# Shaping an antibody interface on cereblon

The target is cereblon from Drosophila ananassae, possibly a single domain of the protein. The modelled site centres on β-strands rich in hydrophobic side chains, bordered by charged and polar residues, many of them in loops. The binder is an antibody Fv with a heavy chain (HC) and a light chain (LC).

Target sequence: LSRVPGVDYLEHILFPGEVLPFMIDGSLFDDEMPGLDGLIFGVGFPLMQPPEDNPHKLYGVTCQVYEKGESGRQLVFYKSRALQRIVINCDDIQGPPQYIARNPTSKCFSKVKILPEYFLPEPLKCVDMGSMSRFRDIPSMRDKYRRYQLSSTPWPADACQEYAYEEIVERARKKLEIHKIDTMPRCPIQLSFWLVRNLHLTEKMMRLTFLTDSVNTRLQLIGSTLKEES

Starting design: VH: QVQLVQSGAEVKKPGSSVKVSCKASGYTFTSYWMHWVRQAPGQGLEWIGAINPEGGSTAYNQKFKGRATITADKSTSTAYMELSSLRSEDTAVYYCARGDTYLDYSGYFDYWGQGTLVTVSS VL: QIQLTQSPSSLSASVGDRVTITCSASQSISYMYWYQQKPGKAPKAWIYAASSLQSGVPSRFSGSGSGTDYTLTISSLQPEDFATYYCQQYNSYPLTFGGGTKVEIK

Structure prediction before any mutation:
């Protein structure tokens, strides 16, 4: 695994909604980039299997800087928050090589593929209707409505049993400390990522959950972990 | 494979100085912060400072500013920490530890040297 | 700078005991990290981001807390868990550690 200049790497998985603090050498700032406030940047996960077994691609997340912490004269401390799961194509990195390797103030840019977040509600309350990027791989709005309609029809018994969203949420509540229950997200997409971290799932399960585009399937995987009484 | 190999134990008199080395191998030396942390006998960990080996930028815990000097030699992939005006309270194991890249995303020290005992006694 | 106060400074416990270690910060912080250190060895990262276990850390370990007050809990102490545990803040310069909590066999 060779590191590609201009790509930020994180050796553990970061899920959307999580905070990524970091420190940077402030001597690297200049008049064009005096700080990083509001910057959106990508981080890749080199320890995950490459998408499509293509060694030039990485799974990762977008992050946005939202806060500058207390810092020393040459050290600057920032906080960022993960937003979206992505695929980074390392062949698409653009910018001068001398800026590339070590910091998000580099003037390196890439187009990334934003991974979808499919949710099949029952009944329909799509709390993430504002993120149309999650449906962009669907050819038309008719195809989106058809996918939604199929989620509302009777399913085989096995599928209906595994789609027990409220049962999964209730099992999670039983295993969580009371103060964490109050911070439990209401959005099913956000909830699926929050549960992975707060239920302390195995690294294998975290990788599988990150790779899953269907929120319903992700919650089912989490639910199966919660059923680990004989 | 990442290794950090430190210089050997030293015995020093009060008022003198000590320079501990930390030779890095198995990775690109200039891509990562190098930190120095000490541990007095029976005591906890105390951060001394750090260096960005690429340009030599340093940061120091204010407790040690004026006495500690952290440097790096890119040609030998070796970091140094010099502590002057030694006192008996400076008796400790001194560790080098690799931080993350210039963007310290993880906030922890993933590889540590074996430690160098510095004993200050009259 | 941010001061971290660990308690207790040491404790004795038997295999199978529930052990709780606390770390209090002088101001609110974003993340608390925990390290395990065995005698003669360098510290190892143990708990990331207050409550997330590093890979390979047994599930009997848990972390919790927010703001200024954080805990590390071992639900059923095992022989390999006898060590000193340190907290570290990741929020501001300078980086600071707690004073450590030594867990010893009773």
């Amino acid at each position: 695994l060779s590191r590609v200049p201009g790509v930020d790497y994180l050796e553990h998985i970061l899920f959307p909604g999580e905070v990524l603090p970091f420190m940077i050498d402030g001597s690297l700032f200049d008049d064009e980039m005096p700080g990083l406030d509001g910057l959106i940047f990508g981080v890749g996960f080199p320890l995950m299997q490459p998408p499509e077994d293509n060694p030039h691609k990485l799974y990762g997340v977008t992050c946005q800087v939202y806060e500058k912490g207390e810092s020393g004269r040459q050290l600057v401390f920032y906080k960022s928050r993960a937003l979206q799961r992505i695929v980074i194509n390392c062949d698409d990195i653009q910018g001068p090589p001398q800026y590339i390797a070590r910091n998000p103030t580099s003037k390196c840019f890439s187009k990334v593929k934003i991974l979808p977040e499919y949710f099949l509600p029952e009944p329909l309350k799509c709390v993430d209707m504002g993120s149309m990027s999650r449906f962009r791989d669907i050819p038309s709005m008719r195809d989106k409505y058809r996918r939604y309609q199929l989620s509302s029809t009777p399913w085989p018994a096995d599928a209906c049993q595994e789609y027990a969203y409220e049962e999964i949420v209730e099992r999670a509540r039983k295993k969580l400390e009371i103060h964490k229950i109050d911070t439990m997200p209401r959005c099913p997409i956000q909830l699926s990522f929050w549960l992975v971290r707060n239920l302390h799932l195995t690294e294998k399960m975290m990788r599988l959950t990150f790779l899953t585009d269907s929120v319903n399937t992700r919650l089912q995987l989490i639910g199966s972990t919660l059923k680990e009484e004989s | 494979q990442v290794q950090l190999v430190q210089s050997g134990a030293e015995v020093k008199k009060p008022g003198s100085s000590v320079k501990v080395s930390c030779k890095a191998s198995g990775y690109t030396f200039t891509s990562y912060w190098m930190h120095w942390v000490r541990q007095a006998p029976g005591q906890g960990l105390e951060w001394i400072g750090a260096i960005n080996p690429e340009g030599g930028s340093t940061a120091y815990n204010q407790k040690f500013k004026g006495r500690a000097t952290i440097t790096a030699d890119k040609s030998t992939s070796t970091a140094y920490m010099e502590l002057s005006s030694l006192r008996s309270e400076d008796t400790a194991v001194y560790y080098c530890a690799r931080g993350d890249t210039y963007l310290d995303y993880s906030g922890y020290f993933d590889y540590w040297g074996q430690g160098t005992l510095v004993t200050v006694s009259s | 700078q941010i001061q971290l106060t660990q308690s207790p400074s040491s404790l004795s416990a038997s295999v199978g005991d529930r052990v709780t270690i606390t770390c209090s910060a002088s101001q609110s912080i974003s993340y608390m990290y925990w390290y395990q250190q065995k005698p003669g060895k360098a510290p190892k990262a143990w708990i990331y981001a207050a409550s997330s276990l590093q890979s390979g850390v047994p599930s009997r370990f848990s972390g919790s807390g927010s703001g200024t007050d954080y805990t590390l809990t071992i639900s059923s102490l095992q022989p390999e868990d006898f060590a000193t545990y340190y907290c570290q803040q990741y929020n501001s310069y300078p980086l600071t550690f707690g004073g450590g909590t030594k867990v010893e066999i009773k």

All structures, and all judgements that a change strengthens, weakens or preserves binding, are computed rather than measured. Numbering runs sequentially along each chain and follows no antibody scheme. Binder residues carry HC or LC, and residues without a prefix belong to cereblon.

In the starting model, HC Leu103, HC Asp104, HC Tyr105 and LC Tyr90 gather around the strand from Val19 to Asp25. The first and second HC loops meet Asp25 and Leu75. Each round modifies the running best, which is initially this design.

## The second heavy-chain loop at Asp25 and Leu75

Round 1 combines HC Ser57→Lys with HC Ala59→Tyr. The serine hydrogen-bonds to Asp25 and rests against Gln74, while the alanine lies against Leu75. The variant is predicted to bind worse and is set aside. It cannot be placed reliably on the target, so crowding by the larger side chains is only a possible explanation.

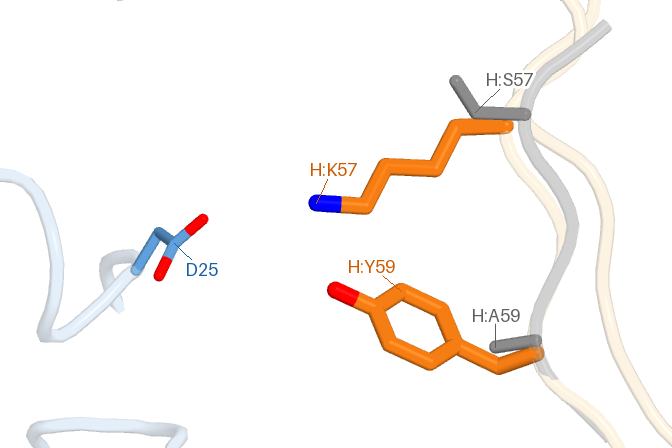
HC Ser57→Lys and HC Ala59→Tyr near Asp25, with the old binder superposed on the new pose, old side chains in gray, new ones in orange and target residues in blue. These views use one predicted model apiece and draw its polar contacts as dashes; only those that persist from model to model count as bonds in the text.

Round 2 makes the single replacement HC Ala59→Arg, again at the methyl group touching Leu75. This is computed to be unfavorable, and the starting design stands. No dependable pose emerges, but both rounds are consistent with a preference for a small side chain beside this leucine.

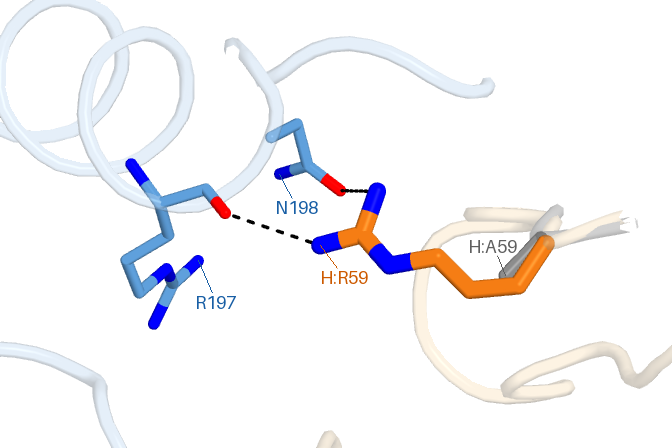
HC Ala59→Arg with Arg197 and Asn198, the old binder superposed on the new pose.

## Around Met23 and Lys79

Round 3 pairs HC Trp33→Tyr with LC Ser92→Asp. The tryptophan, in the first HC loop, lies against Asp25 and Leu75, and the serine, in the third LC loop, touches Glu70. The pair is predicted to bind far better and enters the running best.

In a shifted pose, HC Tyr33 keeps the Leu75 contact, leans on Met23 and hydrogen-bonds to its backbone. LC Asp92 forms a salt bridge with Lys79, although it sits near the like-charged Glu67, and HC Thr58 gains a backbone hydrogen bond with Leu75. A smaller ring bearing a hydroxyl may let the HC settle closer to the strands, but this round cannot separate the two replacements.

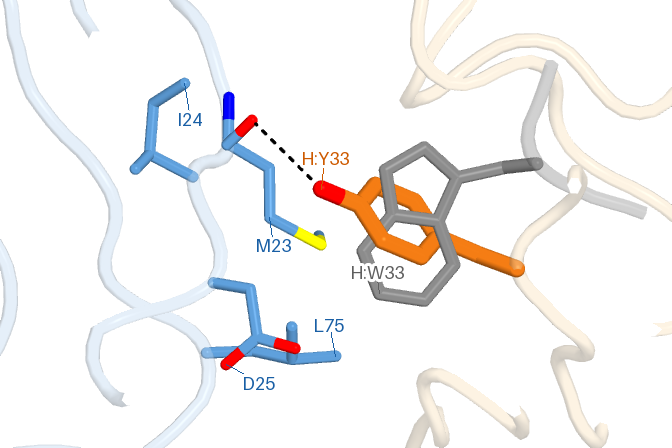
HC Trp33→Tyr beside Met23, Ile24, Asp25 and Leu75.

Round 4 introduces LC Tyr90→Trp, where the tyrosine contacts Pro21 and Phe22 and hydrogen-bonds to the Met23 backbone. Predicted binding is about the same, so the tyrosine stays. The indole covers Pro21, Met23 and Phe77, and the third HC loop gains contacts, perhaps offsetting the loss of that hydrogen bond and the Lys79 salt bridge.

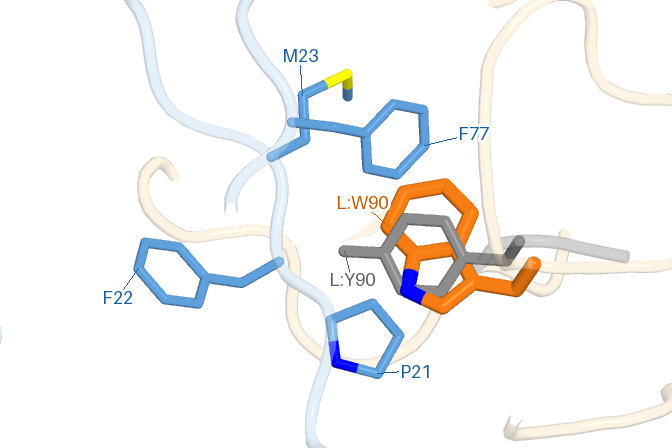
LC Tyr90→Trp among Pro21, Phe22, Met23 and Phe77.

Round 5 makes HC Tyr33→Trp, HC Ala50→Asp and LC Asp92→Ser. The tyrosine engages Met23 and Leu75, the alanine grazes Leu75, and the aspartate pairs with Lys79. The combination is computed to be strongly unfavorable and is dropped. Its pose is uncertain. Undoing round 3 probably contributes, and a carboxylate near the hydrophobic Leu75 may add a desolvation cost.

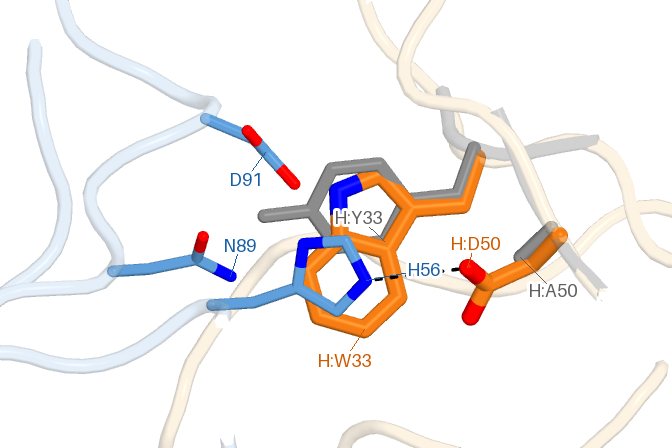
HC Tyr33→Trp and HC Ala50→Asp with His56, Asn89 and Asp91, the old binder superposed on the new pose.

Round 6 applies HC Tyr33→Trp and LC Asp92→Ser at the same contacts, together with LC Leu95→Trp, whose leucine has no persistent target partner. This design is predicted to bind far worse, leaving the running best unchanged. Without a trustworthy pose, any cost of the added bulk cannot be told apart from that of reversing round 3.

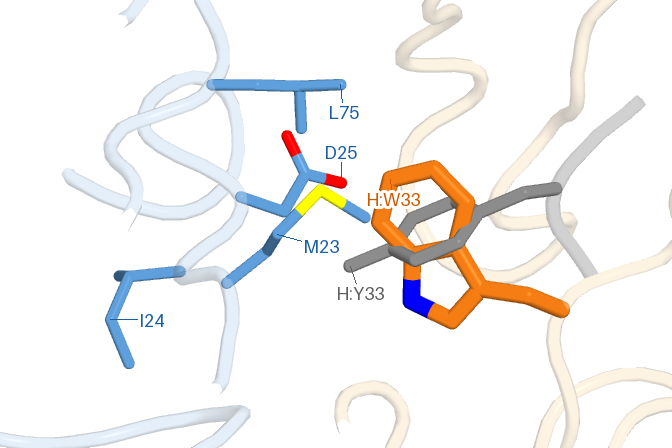
HC Tyr33→Trp with Met23, Ile24, Asp25 and Leu75.

## The third heavy-chain loop and the interface rim

Round 7 tests HC Tyr102→Phe, removing the hydroxyl from a ring that only brushes Asp8. The replacement is computed to be slightly favorable and is carried forward. The phenylalanine rests against Leu28 and Thr105, and HC Asp104 gains contact with Met23, while LC Tyr48 loses a hydrogen bond to Glu11. The less polar ring plausibly suits the surface of Leu28.

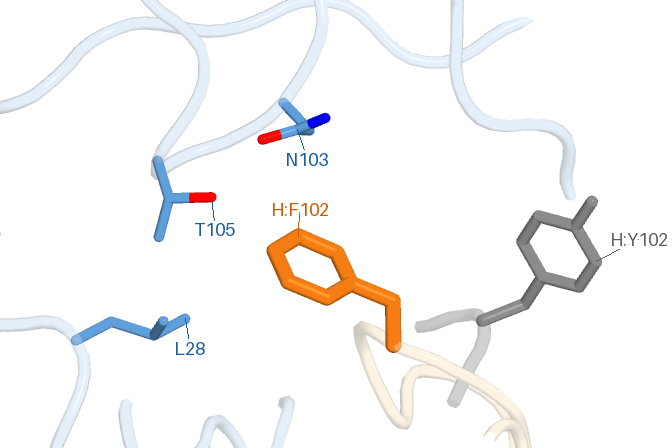
HC Tyr102→Phe near Leu28, Asn103 and Thr105, the old binder superposed on the new pose.

Round 8 couples HC Tyr105→Phe with LC Asp92→Trp. The tyrosine hydrogen-bonds to Asp8 and nestles among Leu10, Leu20, Phe22 and Phe41, while the aspartate pairs with Lys79. The variant is predicted to bind about equally well and is not adopted.

The pose shifts, leaving HC Phe105 against Glu11 and detaching HC Asp104 from Met23. LC Trp92 spreads across Glu67 to Gly69 and Phe77 to Lys79. This broad new contact may compensate for what the third HC loop gives up.

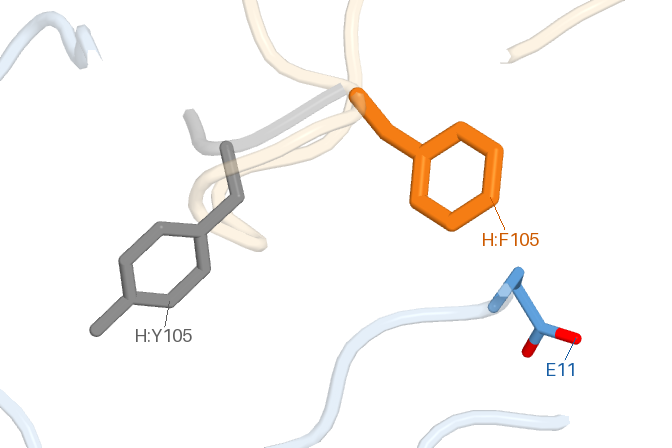
HC Tyr105→Phe beside Glu11, the old binder superposed on the new pose.

Round 9 comprises HC Asp104→Gly, HC Ser106→Thr and LC Asp92→Ser. Beforehand, HC Asp104 bonds backbone to backbone with Met23, HC Ser106 makes no lasting target contact, and LC Asp92 pairs with Lys79. The set is computed to be roughly neutral and is not retained.

The glycine only skims the target, and HC Tyr105 loses its bond to Asp8. However, HC Thr106 and HC Tyr33 hydrogen-bond to the Met23 backbone, and LC Ser92 to Lys79, suggesting that these target groups accept alternative partners.

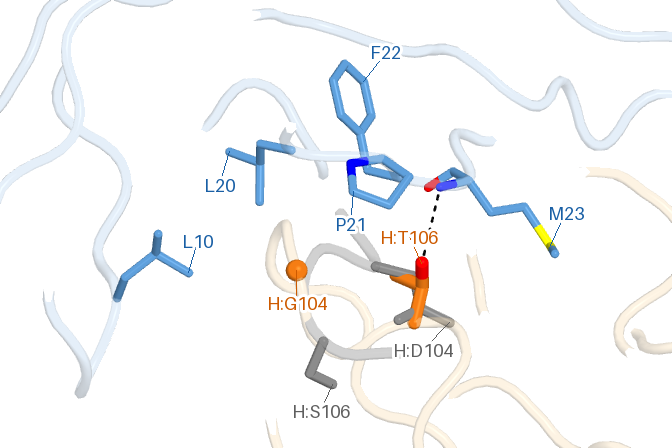
HC Asp104→Gly and HC Ser106→Thr with Leu10 and Leu20 to Met23, the old binder superposed on the new pose.

Round 10 joins HC Glu54→Tyr, at a second-loop position with no stable target contact, to LC Asp92→Ser at the Lys79 salt bridge. The result is predicted to bind far worse and is discarded. HC Tyr54 scarcely reaches Arg102, and LC Ser92 merely grazes Glu70 and Phe77. HC Thr58 loses its bond to Leu75, and HC Leu103 leaves Ile24 and Pro104. Since the same serine is tolerated in round 9, suspicion falls on HC Tyr54, possibly acting through loop shape or charge.

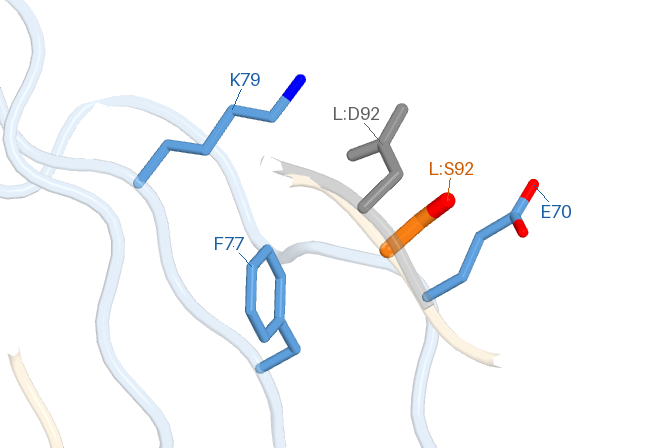
LC Asp92→Ser with Glu70, Phe77 and Lys79.

## The light-chain loops and their heavy-chain neighbours

Round 11 combines LC Asp92→Ser, again at the Lys79 salt bridge, with LC Leu95→Tyr, whose leucine lacks a regular target contact. The design is predicted to bind slightly better and becomes the running best. The serine holds Lys79 through a hydrogen bond, the tyrosine lightly touches Met23 and Phe77, and the backbone of framework residue LC Gly65 bonds to His200. The ring may fill space beside the hydrophobic strands, though its contribution is not isolated.

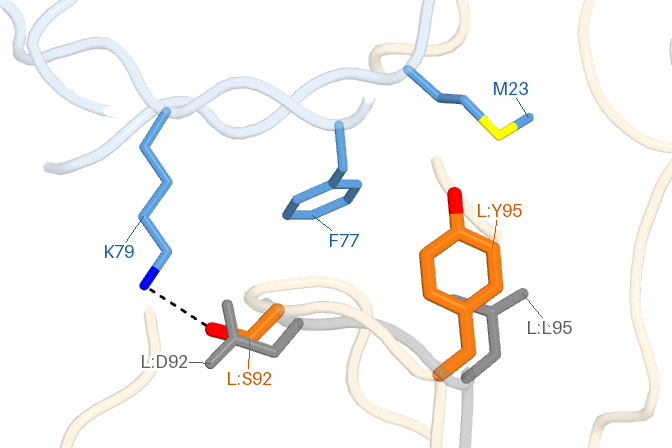
LC Asp92→Ser and LC Leu95→Tyr near Met23, Phe77 and Lys79.

Round 12 makes HC Tyr33→Trp, HC Ser106→Glu and LC Tyr95→Trp. HC Tyr33 now bonds to the Asp25 backbone while touching Met23 and Leu75, HC Ser106 has no steady partner, and LC Tyr95 brushes Met23 and Phe77. These replacements are computed to be strongly unfavorable and are abandoned. No reliable pose explains the loss, although it echoes the other rounds that restore HC Trp33.

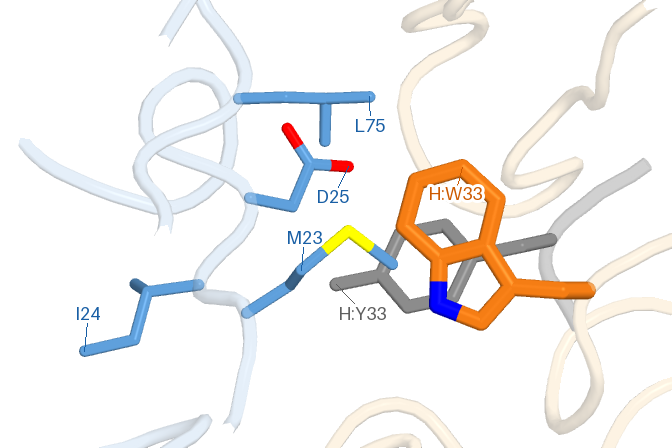
HC Tyr33→Trp shown against Met23, Ile24, Asp25 and Leu75.

Round 13 brings together HC Gly99→Val, HC Gly107→Thr and LC Tyr95→Leu. Neither glycine consistently touches cereblon, and the tyrosine lies at the edge of Met23 and Phe77. The variant is predicted to bind worse, so the running best holds. None of the new side chains engages the target steadily, yet the pose shifts and HC Tyr33 loses its bond to Asp25. The β-branched residues may restrict conformations that glycine allows in the third HC loop.

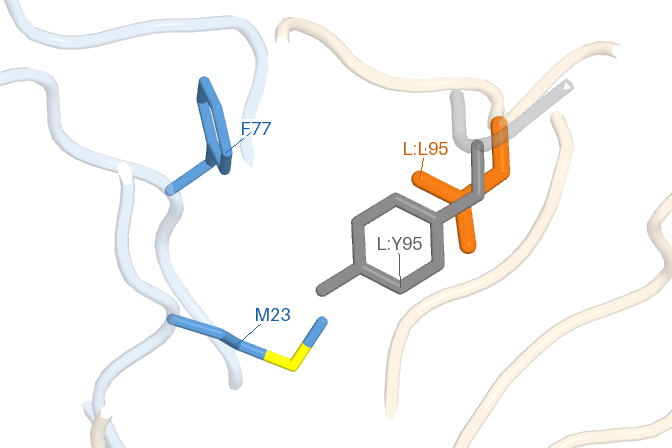
LC Tyr95→Leu with Met23 and Phe77.

Round 14 pairs LC Tyr31→Ile with LC Tyr95→Leu. The former tyrosine, in the first LC loop, touches and hydrogen-bonds to His12, while the latter skims Met23 and Phe77. Computed binding is essentially unchanged, and neither replacement is kept. In a shifted pose, the isoleucine meets Pro21, the leucine finds no lasting partner, and HC Tyr33 moves its hydrogen bond from the Asp25 backbone to that of Met23. Neither LC tyrosine appears indispensable, which points to the glycine replacements as the likelier cause of the loss in round 13.

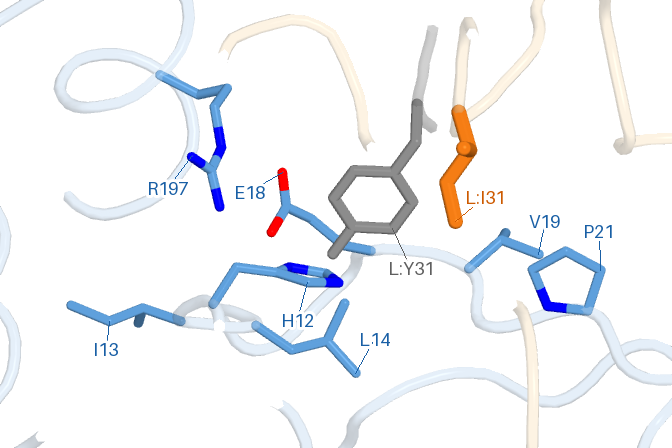
LC Tyr31→Ile with surrounding target residues, including His12, Val19 and Pro21.

## The interface as a whole

The best design overall comes from round 11 and differs from the start by HC Trp33→Tyr, HC Tyr102→Phe and LC Leu95→Tyr. It is predicted to bind far better than the starting design, and its interface is modelled with moderate confidence.

Final design: VH: QVQLVQSGAEVKKPGSSVKVSCKASGYTFTSYYMHWVRQAPGQGLEWIGAINPEGGSTAYNQKFKGRATITADKSTSTAYMELSSLRSEDTAVYYCARGDTFLDYSGYFDYWGQGTLVTVSS VL: QIQLTQSPSSLSASVGDRVTITCSASQSISYMYWYQQKPGKAPKAWIYAASSLQSGVPSRFSGSGSGTDYTLTISSLQPEDFATYYCQQYNSYPYTFGGGTKVEIK

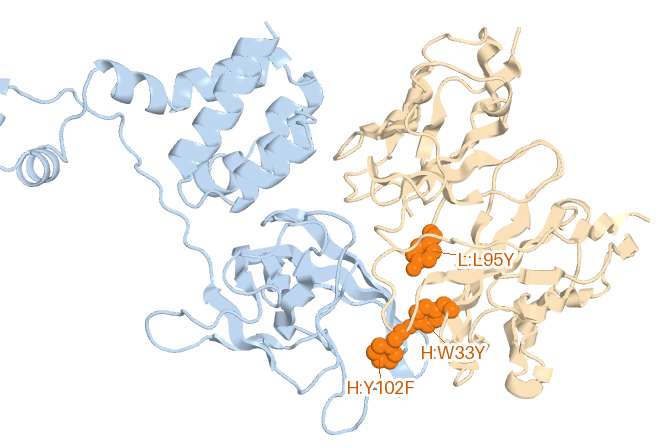
The final complex, with cereblon in pale blue, the binder in pale orange and side chains that differ from the start as orange spheres.

The predictions favor a binder that covers cereblon's hydrophobic strands while hydrogen-bonding to their exposed backbone. The most consistent preference, though never tested alone, is for tyrosine over tryptophan at HC position 33, against Met23 and Leu75. HC Leu103, HC Asp104 and HC Tyr105 carry the contact along the Met23 strand, and nonpolar HC Phe102 adds a slight predicted gain near Leu28. Around Asp25 and Leu75, the models favor the compact polar residues HC Asn52, HC Ser57 and HC Thr58, with a small HC Ala59.

The LC appears more permissive. It accepts tyrosine or tryptophan at position 90 and serine or aspartate at position 92 as a partner for Lys79, with at most a mild preference for tyrosine at position 95. The predictions argue against long or bulky residues at HC positions 57 and 59. On the less direct evidence of combined replacements, they also discourage acidic side chains at HC positions 50 and 106, tyrosine at HC position 54, tryptophan at LC position 95, and β-branched residues in place of HC Gly99 and HC Gly107.